Designing a nanobody against a DUF1353 domain-containing protein

Our target was a DUF1353 domain-containing protein from Entomomonas, possibly just one domain of it: MPFLNDLILKVIPNGTWQLAEPLTYDHPKYGLINVPSGFTTDLASIPRIAWRIVNPSTPGTRRPAVIHDYIYNHLTHRFGRKQADKIFYDALRECGTNYLLANSMYFAVRIGGKGSWQD

We started from this nanobody, numbered sequentially along the chain: QVQLQESGGGLVQPGGSLRLSCIASGRTSGITDMGWFRQVPGKERTFVSGINLDTGFAYYVNSVKGRFTISRDRAKNTVYLQMNSLKPEDTAVYYCAAIDDLNDDAYWGQGTQVTVSS

Every structure and effect I describe came from computer prediction rather than measurement.

Round one tried G50I in the binder's CDR2, where the glycine only grazed target F107. The variant was predicted to associate less readily than the starting design, which remained our reference for comparison. The isoleucine did pack on F107, but binder F37 and F47 lost that ring, and binder F57 lost target N103. Binder F37 picked up target I111, and binder Y59 reached target Y99. The added bulk probably displaced better packing than it supplied.

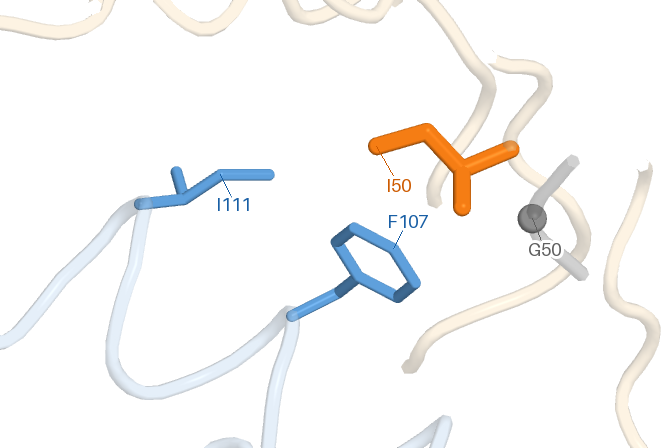
G50I beside target F107 and I111, with the old side chain in gray, the new one in orange and target residues in blue. In every panel, a dashed line is a polar contact in that particular model; the text follows the consensus of the predictions, so the two can differ.

Round two moved to CDR3 with D104G. This aspartate formed salt bridges with target R81 and R110, plus a backbone hydrogen bond to target K114. The mutation was predicted to destabilize the complex greatly. No reliable pose emerged, so I can't give you new contacts, but losing the charge that paired with both arginines is a likely cause.

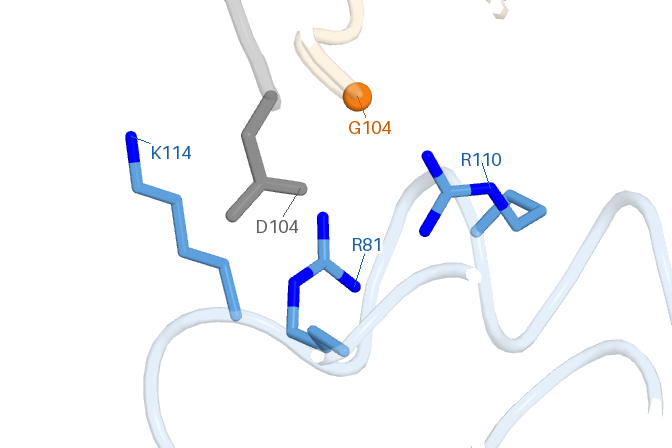
D104G with target R81, R110 and K114.

Round three tried D101Y in the same loop. Binder D101 lay against target K82 and made salt bridges with both K82 and R110. Predicted binding was far weaker than for the reference, and the variant could not be placed with confidence. A neutral ring presumably could not replace an acid between two positive side chains.

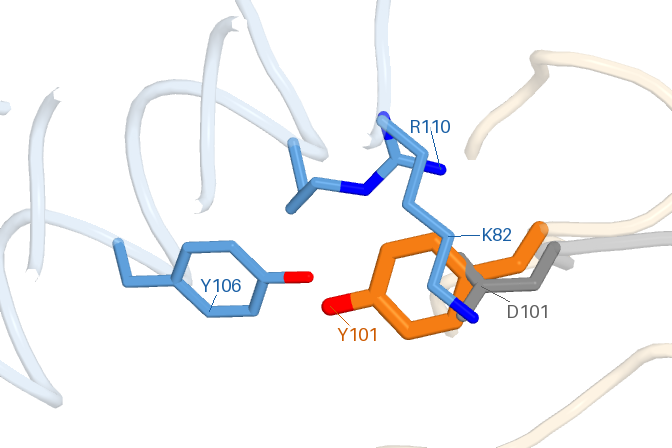
D101Y laid onto the reference pose, with target K82, Y106 and R110.

In round four, D104Y replaced the aspartate that bridged target R81 and R110. This variant was expected to associate far less readily, and its pose was uncertain. Tyrosine can stack against arginine, but with both glycine and tyrosine faring poorly, the missing charge looked more important than size.

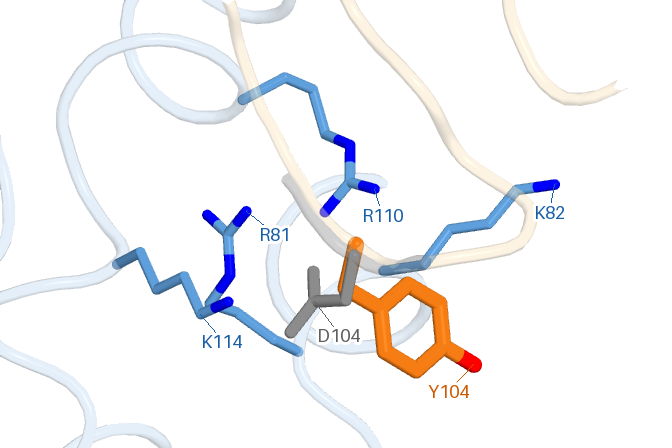
D104Y laid onto the reference pose, with target R81, K82, R110 and K114.

Round five went next door with D105E, where the binder's aspartate just brushed target K114. The modelled stability of the complex was essentially unchanged, and we kept the reference. The longer glutamate did reach K114 and form a salt bridge. Perhaps tying down two flexible side chains cost about as much as the pairing returned.

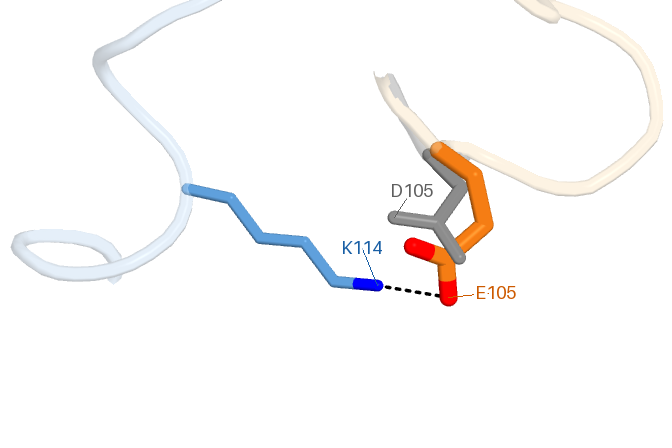
D105E with target K114.

Round six tried D104S, again at the binder's link to target R81, R110 and K114. Binding was computed to be much weaker, with no dependable pose. Serine is small and can hydrogen bond, so this suggested that polarity alone could not stand in for a carboxylate.

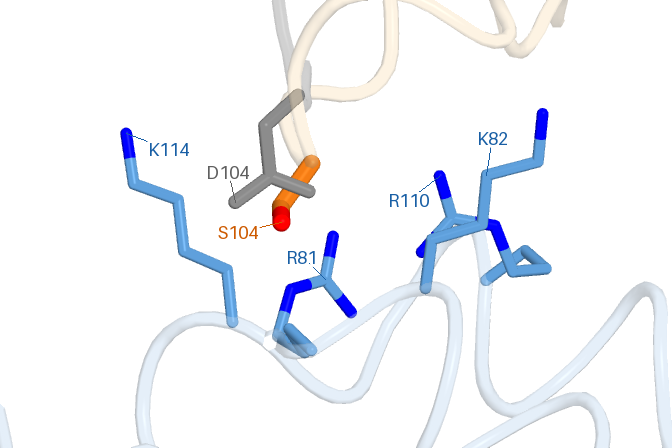
D104S with target R81, K82, R110 and K114.

Round seven brought A58V in CDR2, where the alanine had only a glancing contact with target L100. The variant was predicted to associate more readily, and it became the reference. The valine itself still hardly reached L100, but binder Y60 now packed on that leucine, while binder K65 no longer did. Valine favors extended backbones, so it may have helped indirectly by settling this strand.

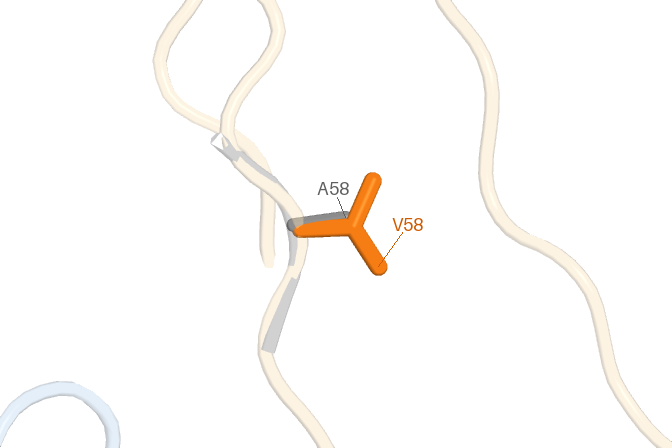
A58V, with no target residue close enough to be drawn.

With V58 in place, round eight tried G35D in CDR1, at a glycine in faint contact with target F107. The mutation was expected to destabilize the complex severely, and it gave no trustworthy pose. I would guess that a charged side chain was hard to accommodate in a tight spot beside an aromatic ring.

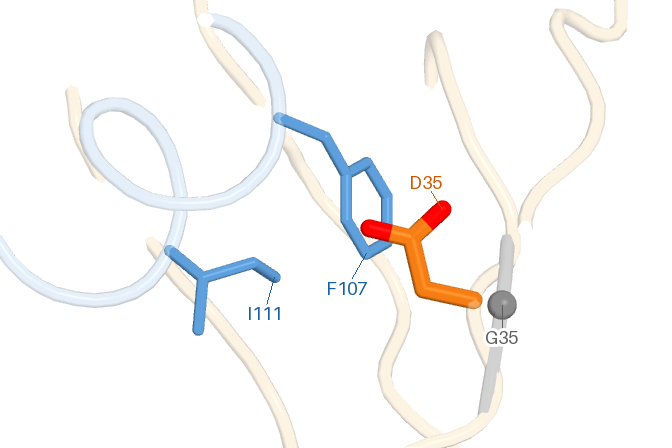
G35D laid onto the reference pose, with target F107 and I111.

Round nine was Y59R. This CDR2 tyrosine packed along a target helix, touching L100, N103, S104 and F107. Predicted binding was far weaker. The arginine kept N103 and F107 but lost the other two, and binder Y60 also let go of L100. A salt bridge appeared between binder D105 and target K114, without making up the difference. The broad ring probably covered this uncharged surface better than a flexible, positive chain could.

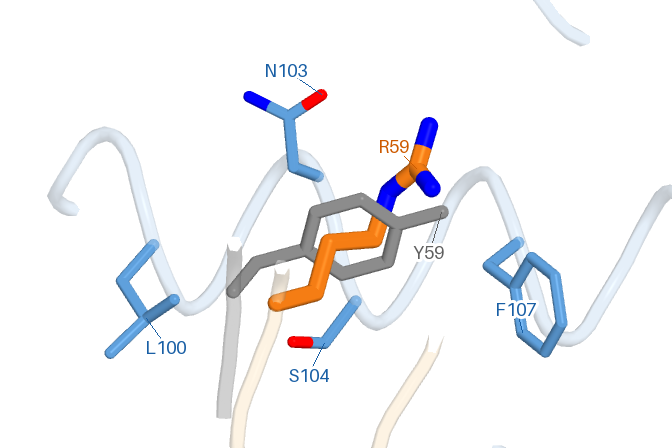
Y59R with target L100, N103, S104 and F107.

Round ten tried G35V, at the binder glycine that skimmed target F107. The variant was modelled as associating much less readily, with no convincing placement. Since a hydrophobic side chain and a charged one had both fared badly, the simplest reading was a lack of room.

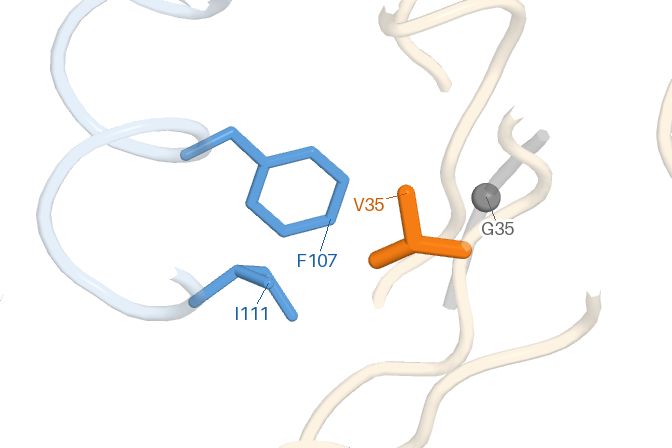
G35V with target F107 and I111.

Round eleven was I99V in CDR3, where the isoleucine rested on target F107, R110 and I111. The mutation was predicted to stabilize the complex, so it joined A58V in the new reference. The valine touched the same three residues, which means the contacts don't explain the gain. One methyl group fewer may simply have eased a snug fit.

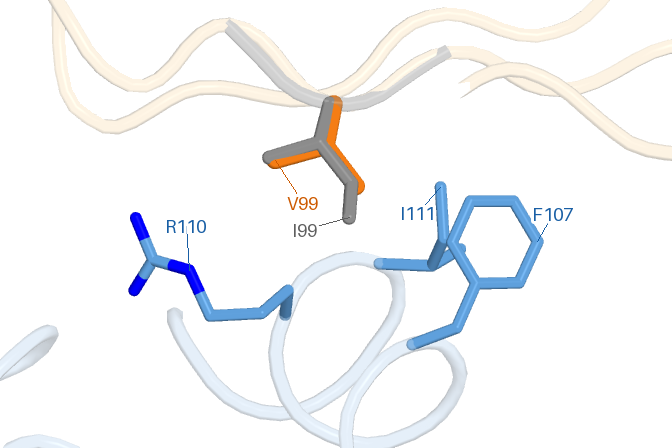
I99V with target F107, R110 and I111.

Round twelve tried D101N, at the binder aspartate paired with target K82 and R110. Computed binding was far weaker than for the reference. The asparagine still packed on K82 and made a hydrogen bond to R110, but both salt bridges were gone, as was the contact of binder Y60 with target L100. Asparagine has almost the same shape as aspartate, so this was good evidence that the charge mattered.

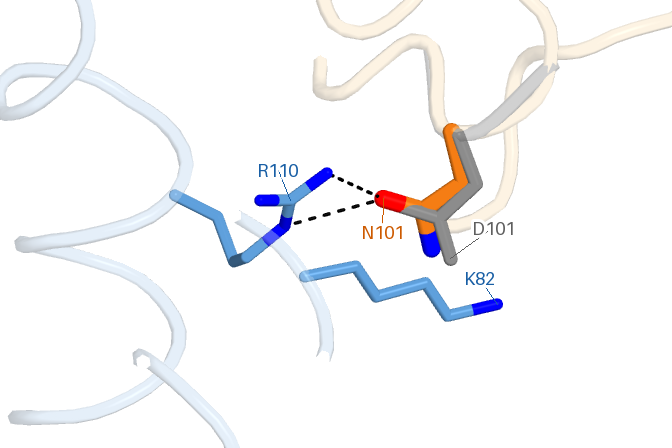
D101N with target K82 and R110.

Round thirteen repeated D104Y, now alongside V58 and V99, with the aspartate still bridging target R81 and R110 beforehand. The variant was predicted to associate far less readily, and again its pose was unresolved. Gains elsewhere had apparently not made this acid dispensable.

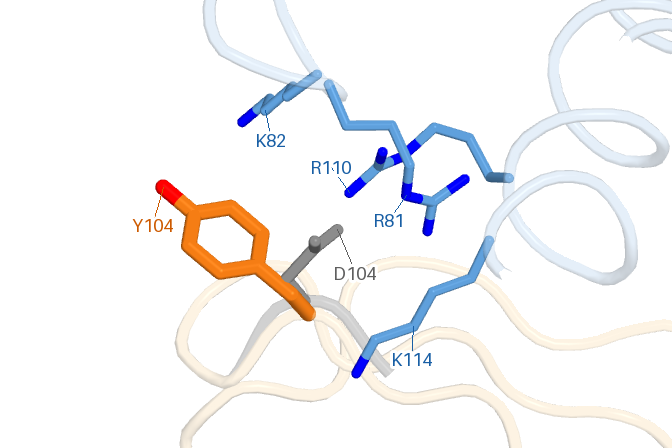
D104Y laid onto the updated reference pose, with target R81, K82, R110 and K114.

Round fourteen took us back to CDR2 with F57N. In the reference, this phenylalanine lay against target Y99 and N103. The mutation was expected to destabilize the complex, and we set it aside. The asparagine made a hydrogen bond to Y99 but gave up the packing on both residues. That bond, which had to compete with water, was probably worth less than the ring's surface.

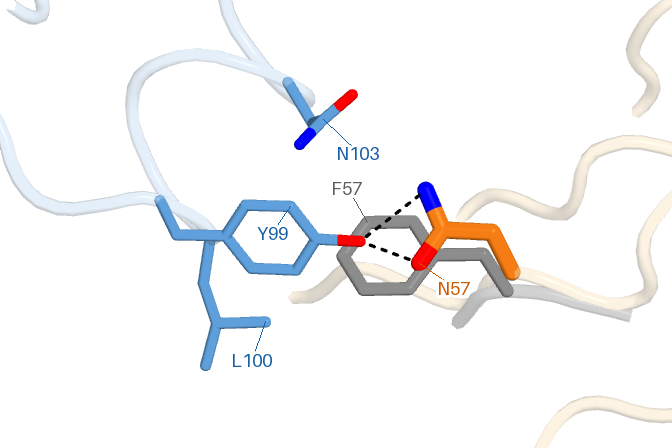
F57N with target Y99, L100 and N103.

Round fifteen tried T55S, at a CDR2 threonine with no consistent contact to the target. Predicted binding was about equivalent, and the reference stayed as it was. The serine found no lasting partner either, as you might expect for a mild change away from the interface.

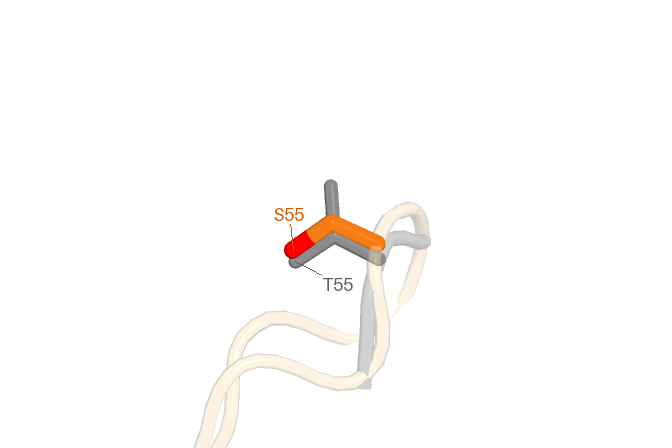
T55S, with no target residue near enough to be drawn.

In round sixteen, D101S replaced the binder's salt-bridge partner for target K82 and R110. The variant was computed to associate much less readily. The serine scarcely reached either residue. Binder Y59 lost target S104 and binder A97 lost target I111, while binder K65 and D104 gained packing on target L100 and K114, respectively. As with tyrosine and asparagine, the missing charge was the likely problem, and here the effects spread across the interface.

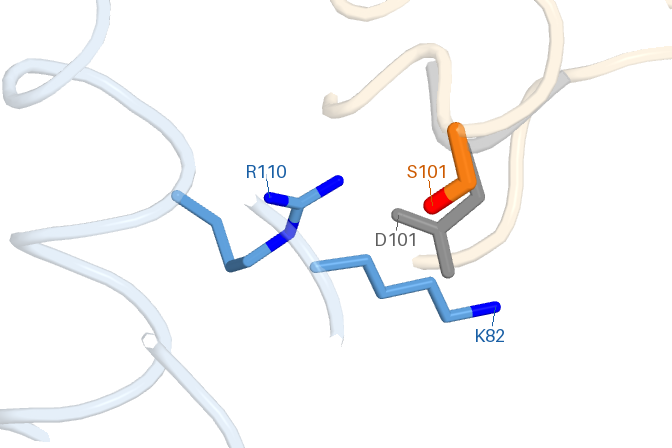
D101S with target K82 and R110.

Round seventeen was D105Y, at the CDR3 aspartate that only lightly touched target K114. The mutation was predicted to destabilize the complex sharply, leaving no credible pose. So slight a contact hardly explains that. Given that glutamate was tolerated, the position may need a negative charge near the target's basic patch, or a ring may disturb the loop.

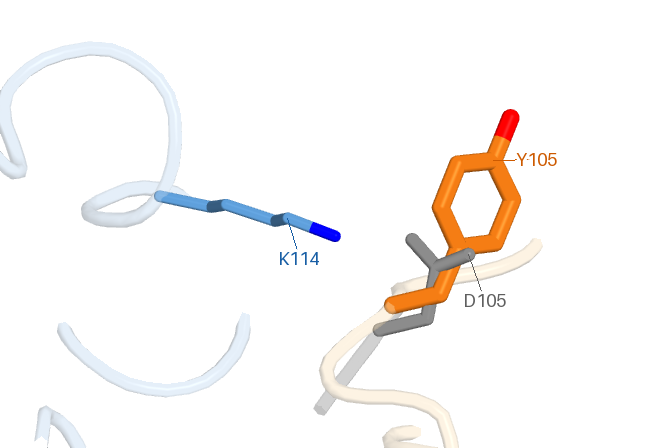
D105Y with target K114.

Round eighteen tried A106V, where the binder's CDR3 alanine sat against target I111. Binding was expected to be far weaker, and the variant had no well-defined position on the target. Valine might seem a natural partner for isoleucine, but its branch may have been too bulky for the gap.

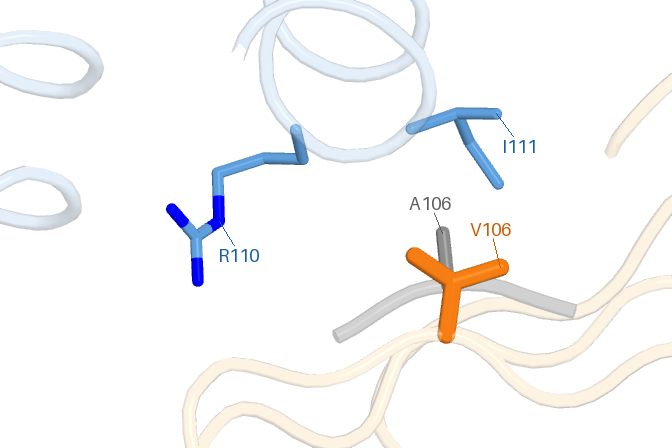
A106V with target R110 and I111.

Round nineteen tried A106S, at that same alanine against target I111. The variant was predicted to associate about as readily as the reference, which we kept. The serine preserved the packing on I111 and added a hydrogen bond to its backbone, with no clear benefit. Taken with the valine, this suggested that small size mattered more here than polarity.

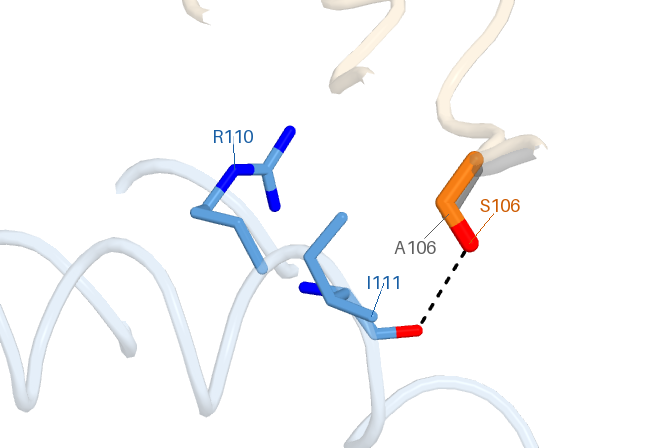
A106S with target R110 and I111.

The best design overall carried just A58V and I99V. It was predicted to bind far better than the start, with a confidently modelled interface, and here is its sequence: QVQLQESGGGLVQPGGSLRLSCIASGRTSGITDMGWFRQVPGKERTFVSGINLDTGFVYYVNSVKGRFTISRDRAKNTVYLQMNSLKPEDTAVYYCAAVDDLNDDAYWGQGTQVTVSS

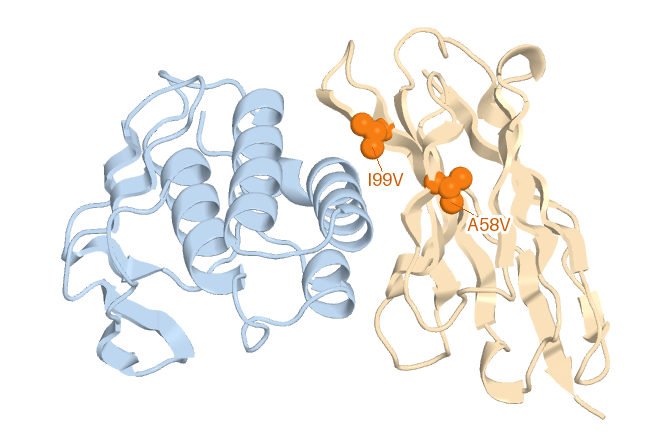
The final complex, with the target in pale blue, the binder in pale orange and the side chains that differ from the start as orange spheres.

So what did this target want? Above all, the predictions favored acids facing its basic patch: binder D101 against target K82 and R110, and binder D104 against target R81 and R110. Every neutral replacement tried at either position was heavily penalized. At binder position 105, aspartate and glutamate served about equally, while tyrosine fared badly.

They also favored close, uncrowded packing around target F107 and I111. On the binder, that meant glycine at 35 and 50, valine over isoleucine at 99, and alanine or serine at 106. Further along the target helix, around Y99, L100, N103 and S104, they favored the binder's aromatic F57 and Y59, with V58 between them and Y60 resting on L100. The binder's framework contributed too, with F37, F47 and W108 on the hydrophobic surface and E44 paired with target R48, although no round tested those positions.

The things to avoid, according to these predictions, were neutralizing the CDR3 acids, adding bulk beside target F107 and I111, and trading the CDR2 rings for polar or charged side chains. A new hydrogen bond or salt bridge was no guarantee of progress, and both predicted gains came from small changes in hydrophobic shape.